# Nanobody swaps against a Flavobacterium nuclear transport factor 2 family protein

The target is a nuclear transport factor 2 family protein from Flavobacterium: MKIKTVCADKMILQSISESSVKGNKLSNESAAEFYKSIATIPSTMKFQEKILSYNIQIDGTMAHVWTPYEFYLNDKLSHTGVNTFTLFKEKDSWKIIYLIDTRRK

The starting nanobody and first template, numbered sequentially: QVQLVESGGGLVQAGGSLRLSCAASRSLFGINEMGWYRQAPGKQRELVADIEKDGNIVYADSVKGRFTIARDNAKNTAYLQMNSLKPEDTAVYYCNAELSYALGVYLWGQGTQVTVSS

Predicted structure:
């Protein structure tokens, strides 16, 4: 997922993990924490997010995007879920202001 | 590059104790979860214990009351204290760390053998 260049400075990030073993959990992550965590991922680790579809609704300067996805680590399916993005059109560009996803194995 | 390094495994008599450590090779700010899984020969890898950055802990039923997980966030290290060990605890123990909630990226250690003799 390549959201760095289109993210608002104070974007809100949340994630819902579903696990029969650990239970269901809502987690919060600041944009700063997210960027730092990406920087720690080993360069030898291959990961890829496949977006299965896009559903987009727009109302003026707001957009909502719903993307079912599959996430692969080293070419092996790791988890699936849905990303949801809320975007705000700031002058001439759309910025992500809120992201929440689900992930389950 | 970041790696997880397990230590503290070995051979122990039933009823004995071992303490496993899992250290990140460099600081991993934002590690959300660290945990331990184990795999015995011919069996699937199973959760043993997991601890989140905020201190929330999950244990497998088979180890509750005997094992204790802890983490030192400043050192990016997780510990597993294993008491009252049984032959059924014999397995390779793997450390696991989640690096990002948003991406769901996990690191795995290479494993450390724990053998409990009767």
């Amino acid at each position: 997922m390549k959201i760095k260049t289109v993210c608002a400075d104070k974007m809100i990030l949340q994630s819902i993990s579903e696990s029969s073993v650990k239970g269901n959990k809502l987690s919060n992550e600041s944009a700063a924490e997210f960027y730092k965590s990406i920087a720690t991922i080993p360069s030898t680790m291959k990961f890829q997010e496949k977006i299965l579809s896009y559903n987009i609704q727009i109302d003026g300067t707001m957009a909502h995007v719903w993307t079912p996805y599959e996430f692969y680590l080293n070419d092996k399916l790791s988890h699936t879920g849905v990303n949801t993005f809320t975007l705000f059109k700031e002058k001439d560009s759309w910025k992500i202001i809120y992201l929440i996803d689900t992930r389950r194995k | 590059q970041v790696q997880l390094v397990e230590s503290g495994g070995g051979l122990v008599q039933a009823g004995g104790s071992l303490r496993l450590s899992c250290a990140a090779s460099r600081s991993l700010f934002g590690i959300n979860e660290m945990g331990w899984y184990r795999q015995a020969p011919g069996k699937q890898r199973e959760l043993v214990a997991d601890i989140e950055k905020d201190g929330n802990i999950v244990y497998a039923d088979s180890v509750k009351g005997r094992f204790t997980i802890a983490r030192d966030n400043a050192k990016n290290t997780a510990y597993l204290q294993m008491n009252s060990l049984k032959p059924e605890d014999t397995a390779v123990y793997y450390c696991n760390a989640e690096l990002s909630y948003a991406l769901g990226v996990y690191l795995w250690g290479q494993g450390t053998q724990v053998t409990v003799s009767s």

Every structure here, and every gain, loss or lack of change, is a computational estimate rather than a measurement.

## Design 1: p.Asp54Glu and p.Leu107Gln

The binder's Asp54, in CDR2, has no stable partner, while Leu107 in CDR3 rests against target Pro42 and Met45. Swapping them for glutamate and glutamine is predicted to diminish binding, so the template stays. No reliable pose emerges for inspection. A polar amide may suit that hydrophobic patch poorly, but either swap could be responsible.

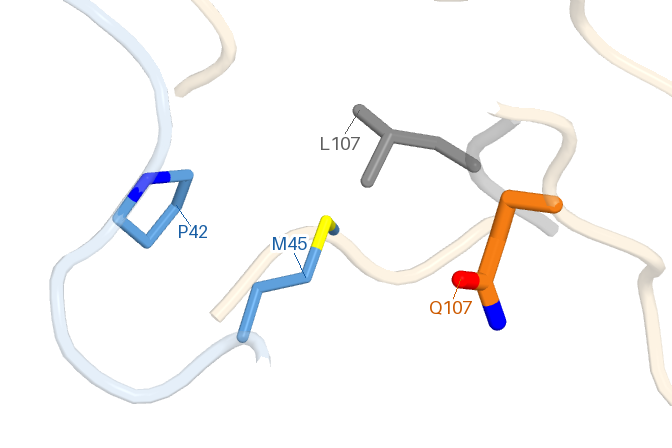
The p.Leu107Gln swap, with the old side chain gray, the new one orange, and target Pro42 and Met45 blue. Only one of the repeated predictions is pictured each time, with dashes for its possible hydrogen bonds; only those that persist from model to model count as bonds in the text.

## Design 2: p.Leu28Phe and p.Ser100Tyr

Aromatic rings replace CDR1 Leu28, which lies against target Thr40, and CDR3 Ser100, which grazes target Glu29, Phe34 and Ser37. Predicted binding is essentially unchanged, and neither swap is kept. The nanobody shifts: Phe28 meets target Met45, while Tyr100 touches target Ile41 and hydrogen-bonds to the Thr40 backbone. Losses elsewhere, including the salt bridge from binder Glu98 to target Arg103, may cancel these gains.

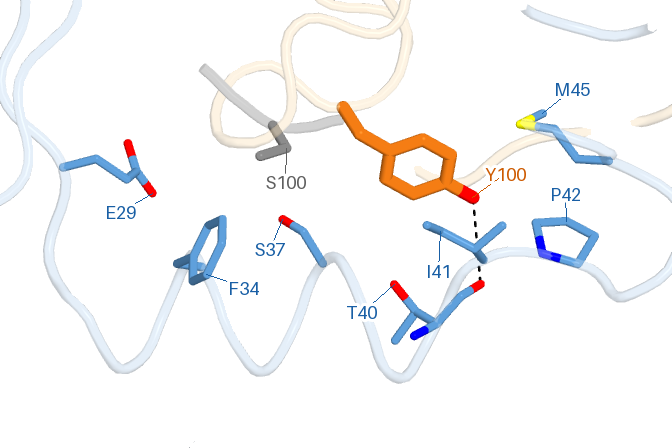
The p.Ser100Tyr swap among target Glu29, Phe34, Ser37, Thr40 and Ile41.

## Design 3: p.Asp50Gln and p.Asp54Tyr

CDR2 gives up the charges of Asp50, salt-bridged to target Lys22, and the unengaged Asp54. This design underperforms the template in silico. Gln50 still touches the lysine but cannot pair with its charge, a loss that probably outweighs the new hydrogen bond from Tyr54 to target Glu33.

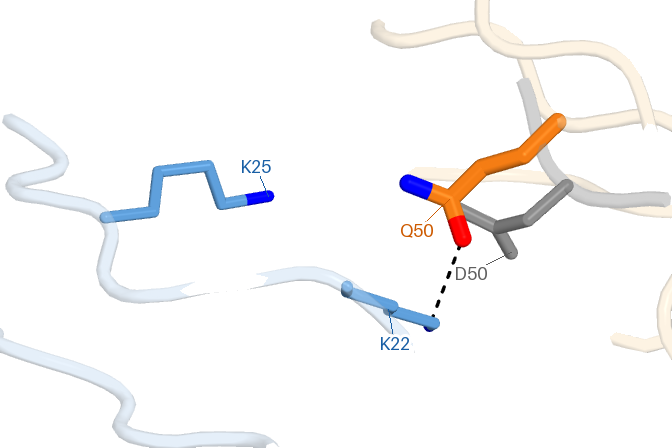
The p.Asp50Gln swap beside target Lys22 and Lys25.

## Design 4: p.Ala102Arg and p.Tyr106Glu

In CDR3, Ala102 touches target Phe34 and makes a backbone hydrogen bond to Glu29. Binder Tyr106 hydrogen-bonds to target Arg103 and leans on Lys105. Making them arginine and glutamate is predicted to boost binding, and this design becomes the template.

Arg102 keeps the alanine's contacts, reaches target Leu13 and Leu99, and forms salt bridges with target Glu49 and Asp101. Glu106 pairs with target Lys105, and binder Phe29 gains contacts too. Fuller packing and matched charges are plausible causes, though the credit cannot be divided between the swaps.

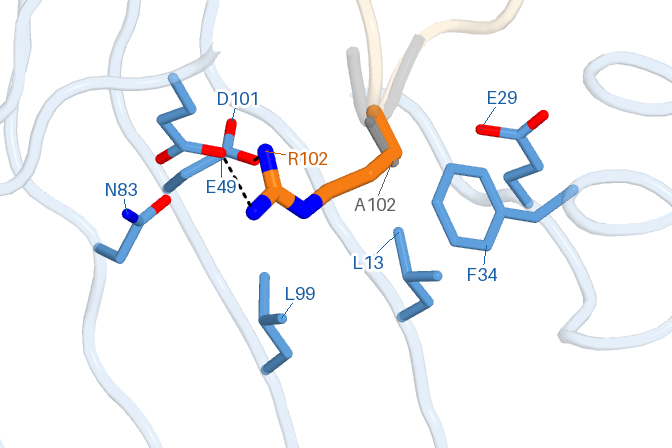
The p.Ala102Arg swap among target Leu13, Glu29, Phe34, Glu49, Leu99 and Asp101.

## Design 5: p.Tyr101Ser and p.Leu107Arg

Serine replaces CDR3 Tyr101, which lies on target Ser27 and makes backbone hydrogen bonds to Ser15, Glu29 and Arg103. Arginine replaces binder Leu107, which touches target Met45. The pair underperforms in silico and is dropped. Ser101 retains only the Arg103 bond, and Arg107 finds no lasting partner. The tyrosine ring may hold the loop's backbone in place, although the lost leucine contact could also matter.

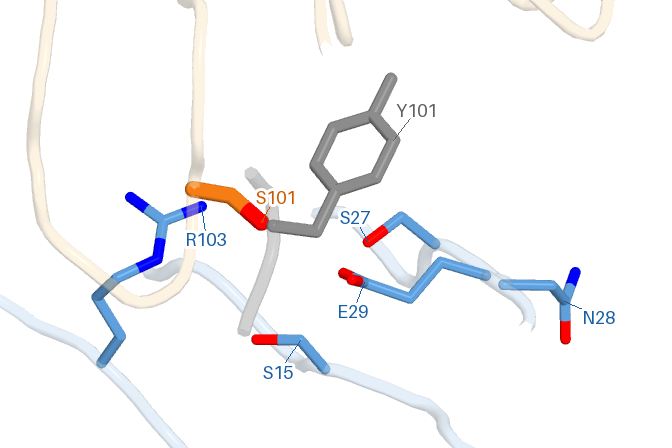
The p.Tyr101Ser swap with target Ser15, Ser27, Glu29 and Arg103.

## Design 6: p.Glu98Asp and p.Arg102Tyr

This design shortens CDR3 Glu98, the partner of target Arg103, and puts tyrosine in place of Arg102, the partner of target Glu49 and Asp101. It is predicted to diminish binding. Asp98 preserves its salt bridge. Tyr102 keeps the hydrophobic contacts and hydrogen-bonds to target Asn83, but loses the charge pairing, for which a rigid ring may be poor compensation.

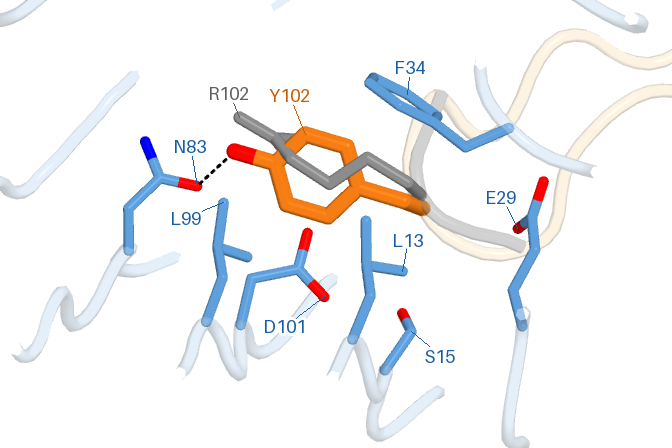
The p.Arg102Tyr swap among target Leu13, Phe34, Asn83, Leu99 and Asp101.

## Design 7: p.Asp50Phe and p.Val58Pro

CDR2 Asp50 and Val58 both touch target Lys22, the aspartate adding a salt bridge. With phenylalanine and proline there, the design underperforms in silico. Phe50 lies against the lysine without balancing its charge, and Pro58 makes no lasting contact. As in design 3, losing the acid is a likely cost, and proline may also strain the backbone.

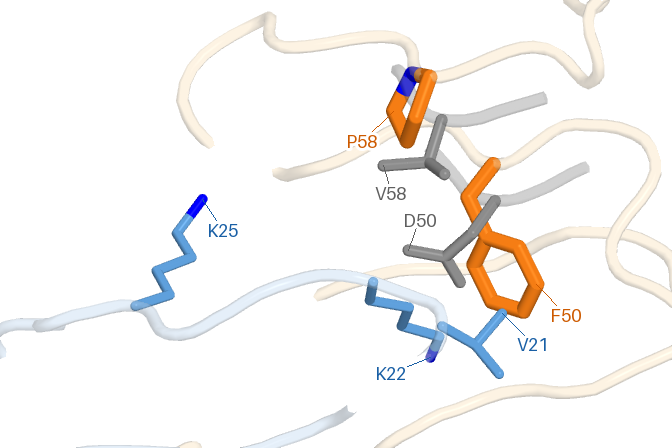
The p.Asp50Phe and p.Val58Pro swaps near target Val21, Lys22 and Lys25.

## Design 8: p.Arg102Tyr and p.Glu106Tyr

Tyrosines replace binder Arg102, paired with target Glu49 and Asp101, and binder Glu106, paired with target Lys105. The combination is predicted to diminish binding. Tyr102 again sits among target Leu13, Phe34 and Leu99, and Tyr106 leans on the lysine. The salt bridges are gone, however, and aromatic packing apparently does not make up for them.

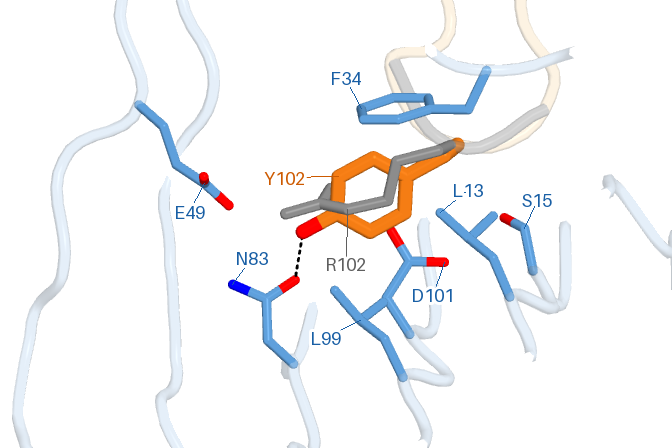
The p.Arg102Tyr swap with target Leu13, Phe34, Glu49, Asn83, Leu99 and Asp101.

## Design 9: p.Phe29Ala

CDR1 Phe29 lies along a target helix, touching Glu33, Lys36 and Thr40, with backbone hydrogen bonds to Ser37 and Thr40. The alanine version underperforms in silico. Ala29 still touches target Lys36 and Thr40 but loses the other contacts, and binder Ser100 and Tyr101 lose hydrogen bonds too. The ring may therefore help seat CDR3 as well as CDR1.

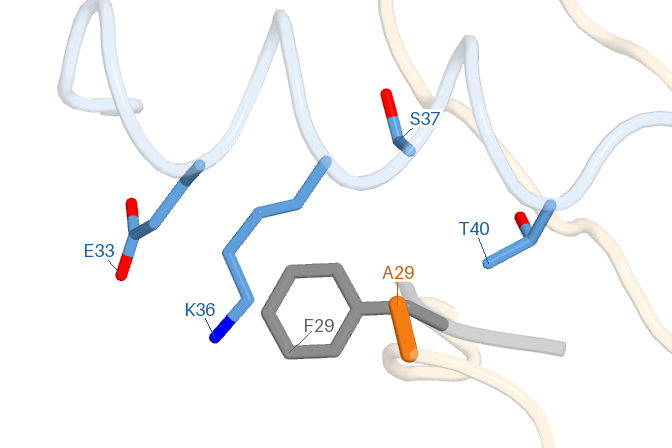
The p.Phe29Ala swap against target Glu33, Lys36, Ser37 and Thr40.

## Design 10: p.Leu99Ile and p.Ser100Ile

The binder's Leu99, in CDR3, only brushes target Ile41, while its neighbor Ser100 hydrogen-bonds to target Glu29. Isoleucine at both positions is predicted to diminish binding. Ile99 grazes target Ser37, and Ile100 trades the hydrogen bond for contact with target Phe34 and Ile41. Binder Tyr101 loses its backbone bonds to target Ser15 and Glu29, suggesting that adjacent beta-branched residues distort the loop.

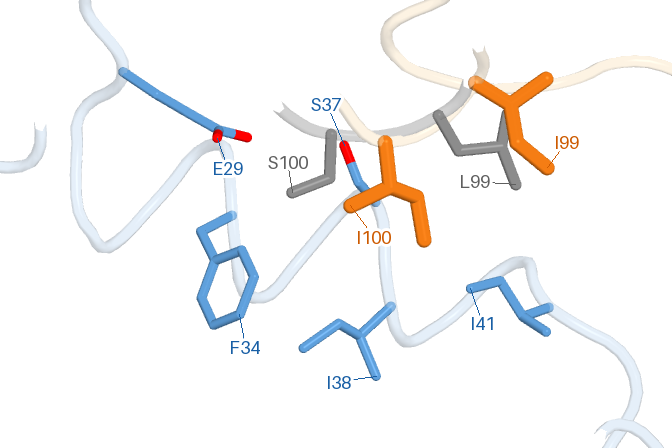
The p.Leu99Ile and p.Ser100Ile swaps near target Glu29, Phe34, Ser37 and Ile41.

## Design 11: p.Leu99Ala

Here binder Leu99, with its faint contact to target Ile41, is trimmed on its own. The design underperforms in silico, leaving design 4 as the template. Ala99 has no stable partner, and framework and CDR2 contacts rearrange. So small a direct loss hardly explains the result; perhaps the leucine supports the shape of CDR3.

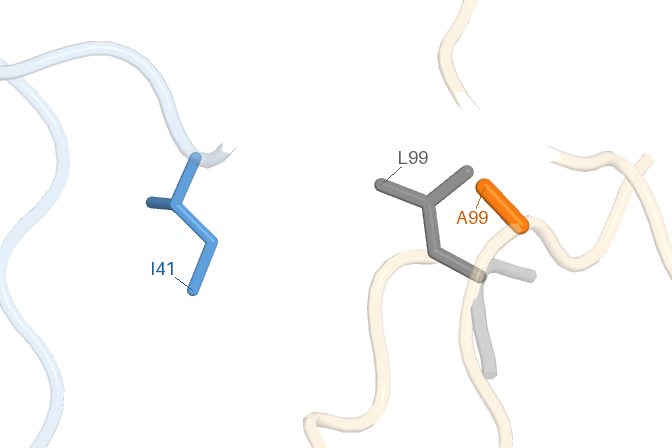
The p.Leu99Ala swap beside target Ile41.

## Design 12: p.Val105Ile

CDR3 Val105, which touches target Phe71, grows by one carbon. The swap is predicted to boost binding and joins the template. Ile105 reaches target Ile41, Phe47 and Leu73 as well as Phe71. It probably fills this hydrophobic hollow more completely, and the gain comes even though binder Asp50 loses its salt bridge to target Lys22.

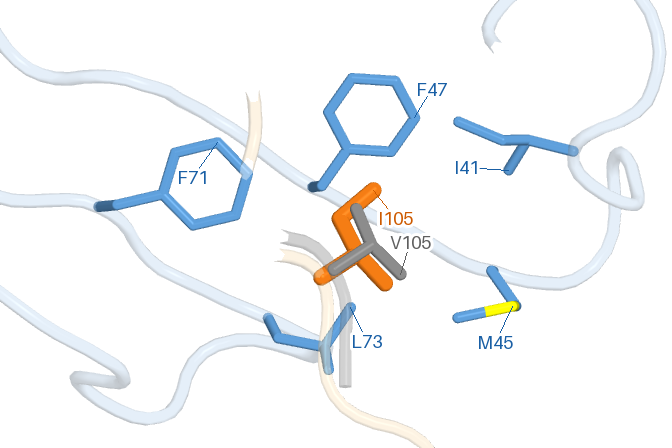
The p.Val105Ile swap among target Ile41, Met45, Phe47, Phe71 and Leu73.

## Design 13: p.Phe29Ala

In the new template, binder Phe29 covers target Glu33, Lys36, Ser37 and Thr40. Alanine here is predicted to diminish binding sharply. Ala29 touches only Thr40, and binder Ser100 and Tyr101 lose their hydrogen bonds to target Glu29. Again, removing the ring seems to loosen the neighboring loop.

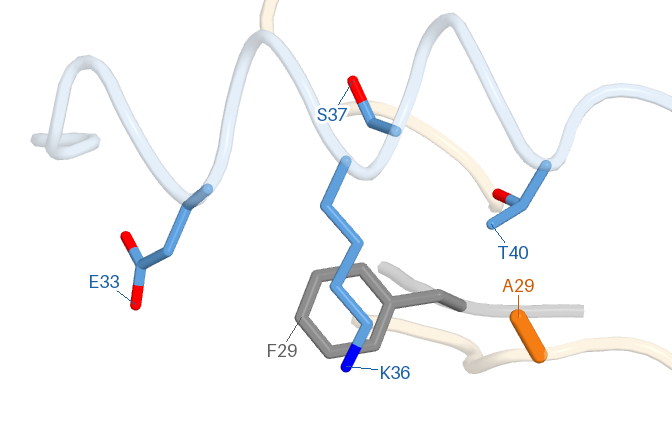
The p.Phe29Ala swap beside target Glu33, Lys36, Ser37 and Thr40.

## Design 14: p.Phe29Ala and p.Val58Leu

Binder Phe29, on the target helix, again becomes alanine, while Val58, against target Lys22, becomes leucine. In silico, the design underperforms the template. Ala29 keeps just a backbone hydrogen bond to target Thr40. Leu58 touches the same lysine as the valine did, apparently offering too little to replace the ring's packing.

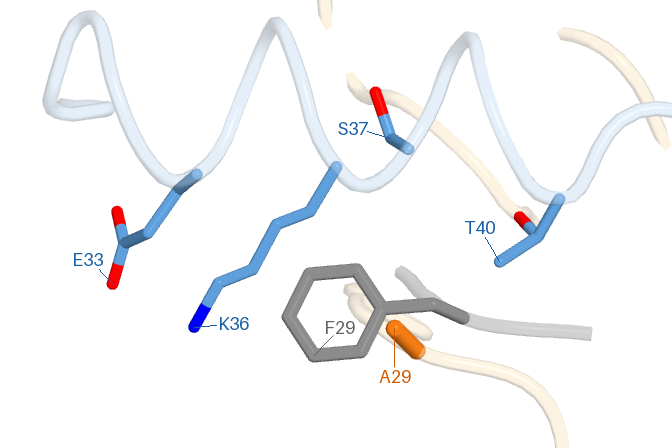
The p.Phe29Ala swap with target Glu33, Lys36, Ser37 and Thr40.

## Design 15: p.Phe29Ala and p.Asn32Arg

Within CDR1, alanine replaces the helix-facing Phe29 and arginine replaces Asn32, which has no regular target partner. Together they are predicted to diminish binding. Ala29 holds only target Thr40, and Arg32 merely skims target Glu29, Glu33 and Ser37. The arginine forms no salt bridge with those acids, so the lost packing probably goes largely uncompensated.

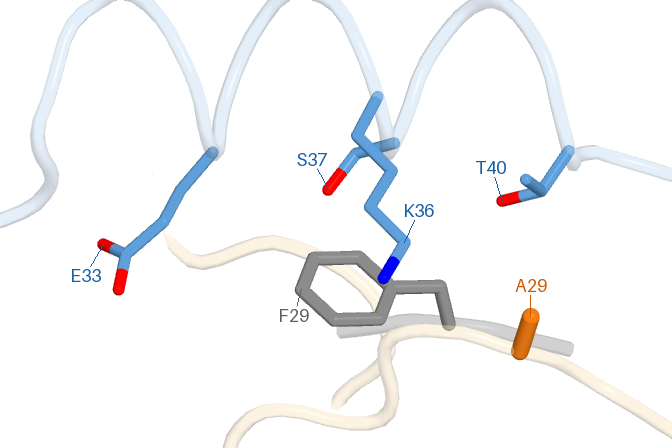
The p.Phe29Ala swap near target Glu33, Lys36, Ser37 and Thr40.

## Design 16: p.Phe29Ala and p.Ser100Thr

This design takes the binder's Phe29 ring off the helix and adds a methyl group to Ser100, which hydrogen-bonds to target Glu29. It underperforms by a wide margin in silico. Ala29 touches only target Thr40, and Thr100 sits against target Ser37. Target Glu29 loses its bonds to binder positions 100, 101 and 102, so both loops appear less securely held.

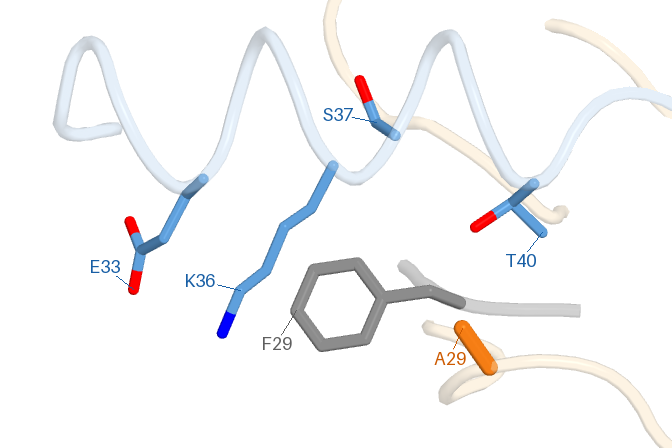
The p.Phe29Ala swap alongside target Glu33, Lys36, Ser37 and Thr40.

## Design 17: p.Val58Leu and p.Glu98Leu

Leucines replace binder Val58, against target Lys22, and binder Glu98, salt-bridged to target Arg103. The design roughly matches the template in silico and is not carried forward. Leu58 maintains the lysine contact, while Leu98 scarcely reaches the arginine. That salt bridge may be dispensable, or its loss may be offset by the one binder Asp50 regains with target Lys22.

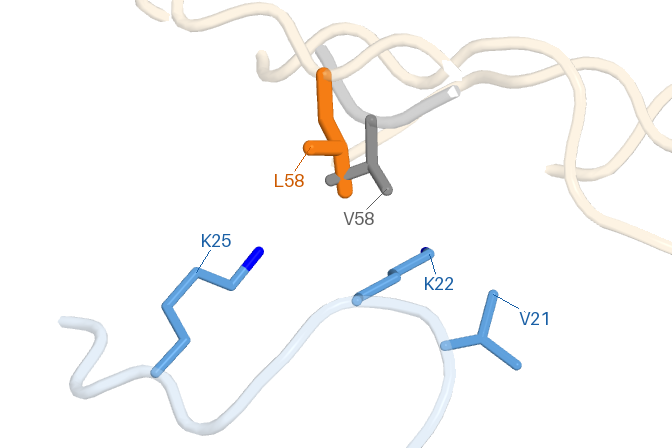
The p.Val58Leu swap beside target Val21, Lys22 and Lys25.

## Design 18: p.Arg102Asn and p.Gly104Ala

Asparagine replaces binder Arg102, which lies among target Leu13, Phe34 and Leu99 and pairs with Glu49 and Asp101. Alanine replaces CDR3 Gly104, which lightly brushes target Ser78, His79 and Arg103. This design outperforms the template in silico, and both swaps are kept.

Asn102 gives up the salt bridges but retains its contacts with target Leu13, Phe34 and Glu29, and adds a hydrogen bond to the backbone of target Gln14. Ala104 settles against target Arg103 and may stiffen the loop. Either swap could drive the gain, but a positive charge at position 102 is apparently not essential.

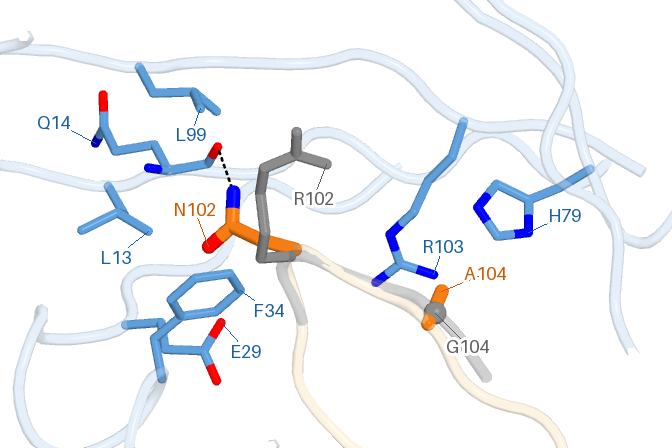
The p.Arg102Asn and p.Gly104Ala swaps with target Leu13, Gln14, Glu29, Phe34, His79 and Arg103.

## The final design: p.Ala102Asn, p.Gly104Ala, p.Val105Ile and p.Tyr106Glu

Design 18 is the best overall and far outperforms the starting nanobody in silico, with an interface predicted at moderate confidence. All its swaps lie in CDR3.

Its sequence is: QVQLVESGGGLVQAGGSLRLSCAASRSLFGINEMGWYRQAPGKQRELVADIEKDGNIVYADSVKGRFTIARDNAKNTAYLQMNSLKPEDTAVYYCNAELSYNLAIELWGQGTQVTVSS

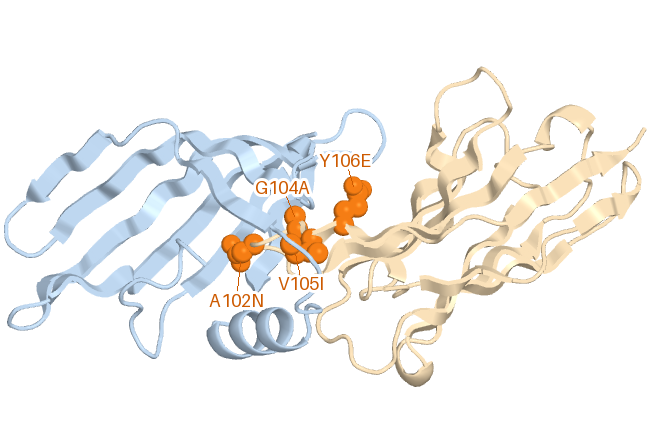
The final complex, with the target pale blue, the binder pale orange, and side chains that differ from the start as orange spheres.

## What this target wants from a binder

The predictions favor an interface built on CDR3 and supported by a bulky phenylalanine at binder position 29, lying along the target helix. The clearest evidence comes from single swaps, which favor Phe29 and Leu99 over alanine, and Ile105 over valine beside target Phe47, Phe71 and Leu73.

Paired swaps give more tentative guidance. They favor binder Ser100 and Tyr101 for their hydrogen bonds around target Glu29, Leu107 against target Met45, and acids at binder positions 50 and 106 facing target Lys22 and Lys105. Binder position 102 does well with a side chain that both packs and makes polar bonds: arginine or, better still, asparagine together with Ala104.

The predictions argue against trimming the binder's Phe29, Leu99 or Tyr101, neutralizing Asp50, placing isoleucines at both 99 and 100, or putting tyrosine at 102 or a polar residue at 107. New local contacts tend not to pay when the CDR3 backbone loses its hydrogen bonds to the target.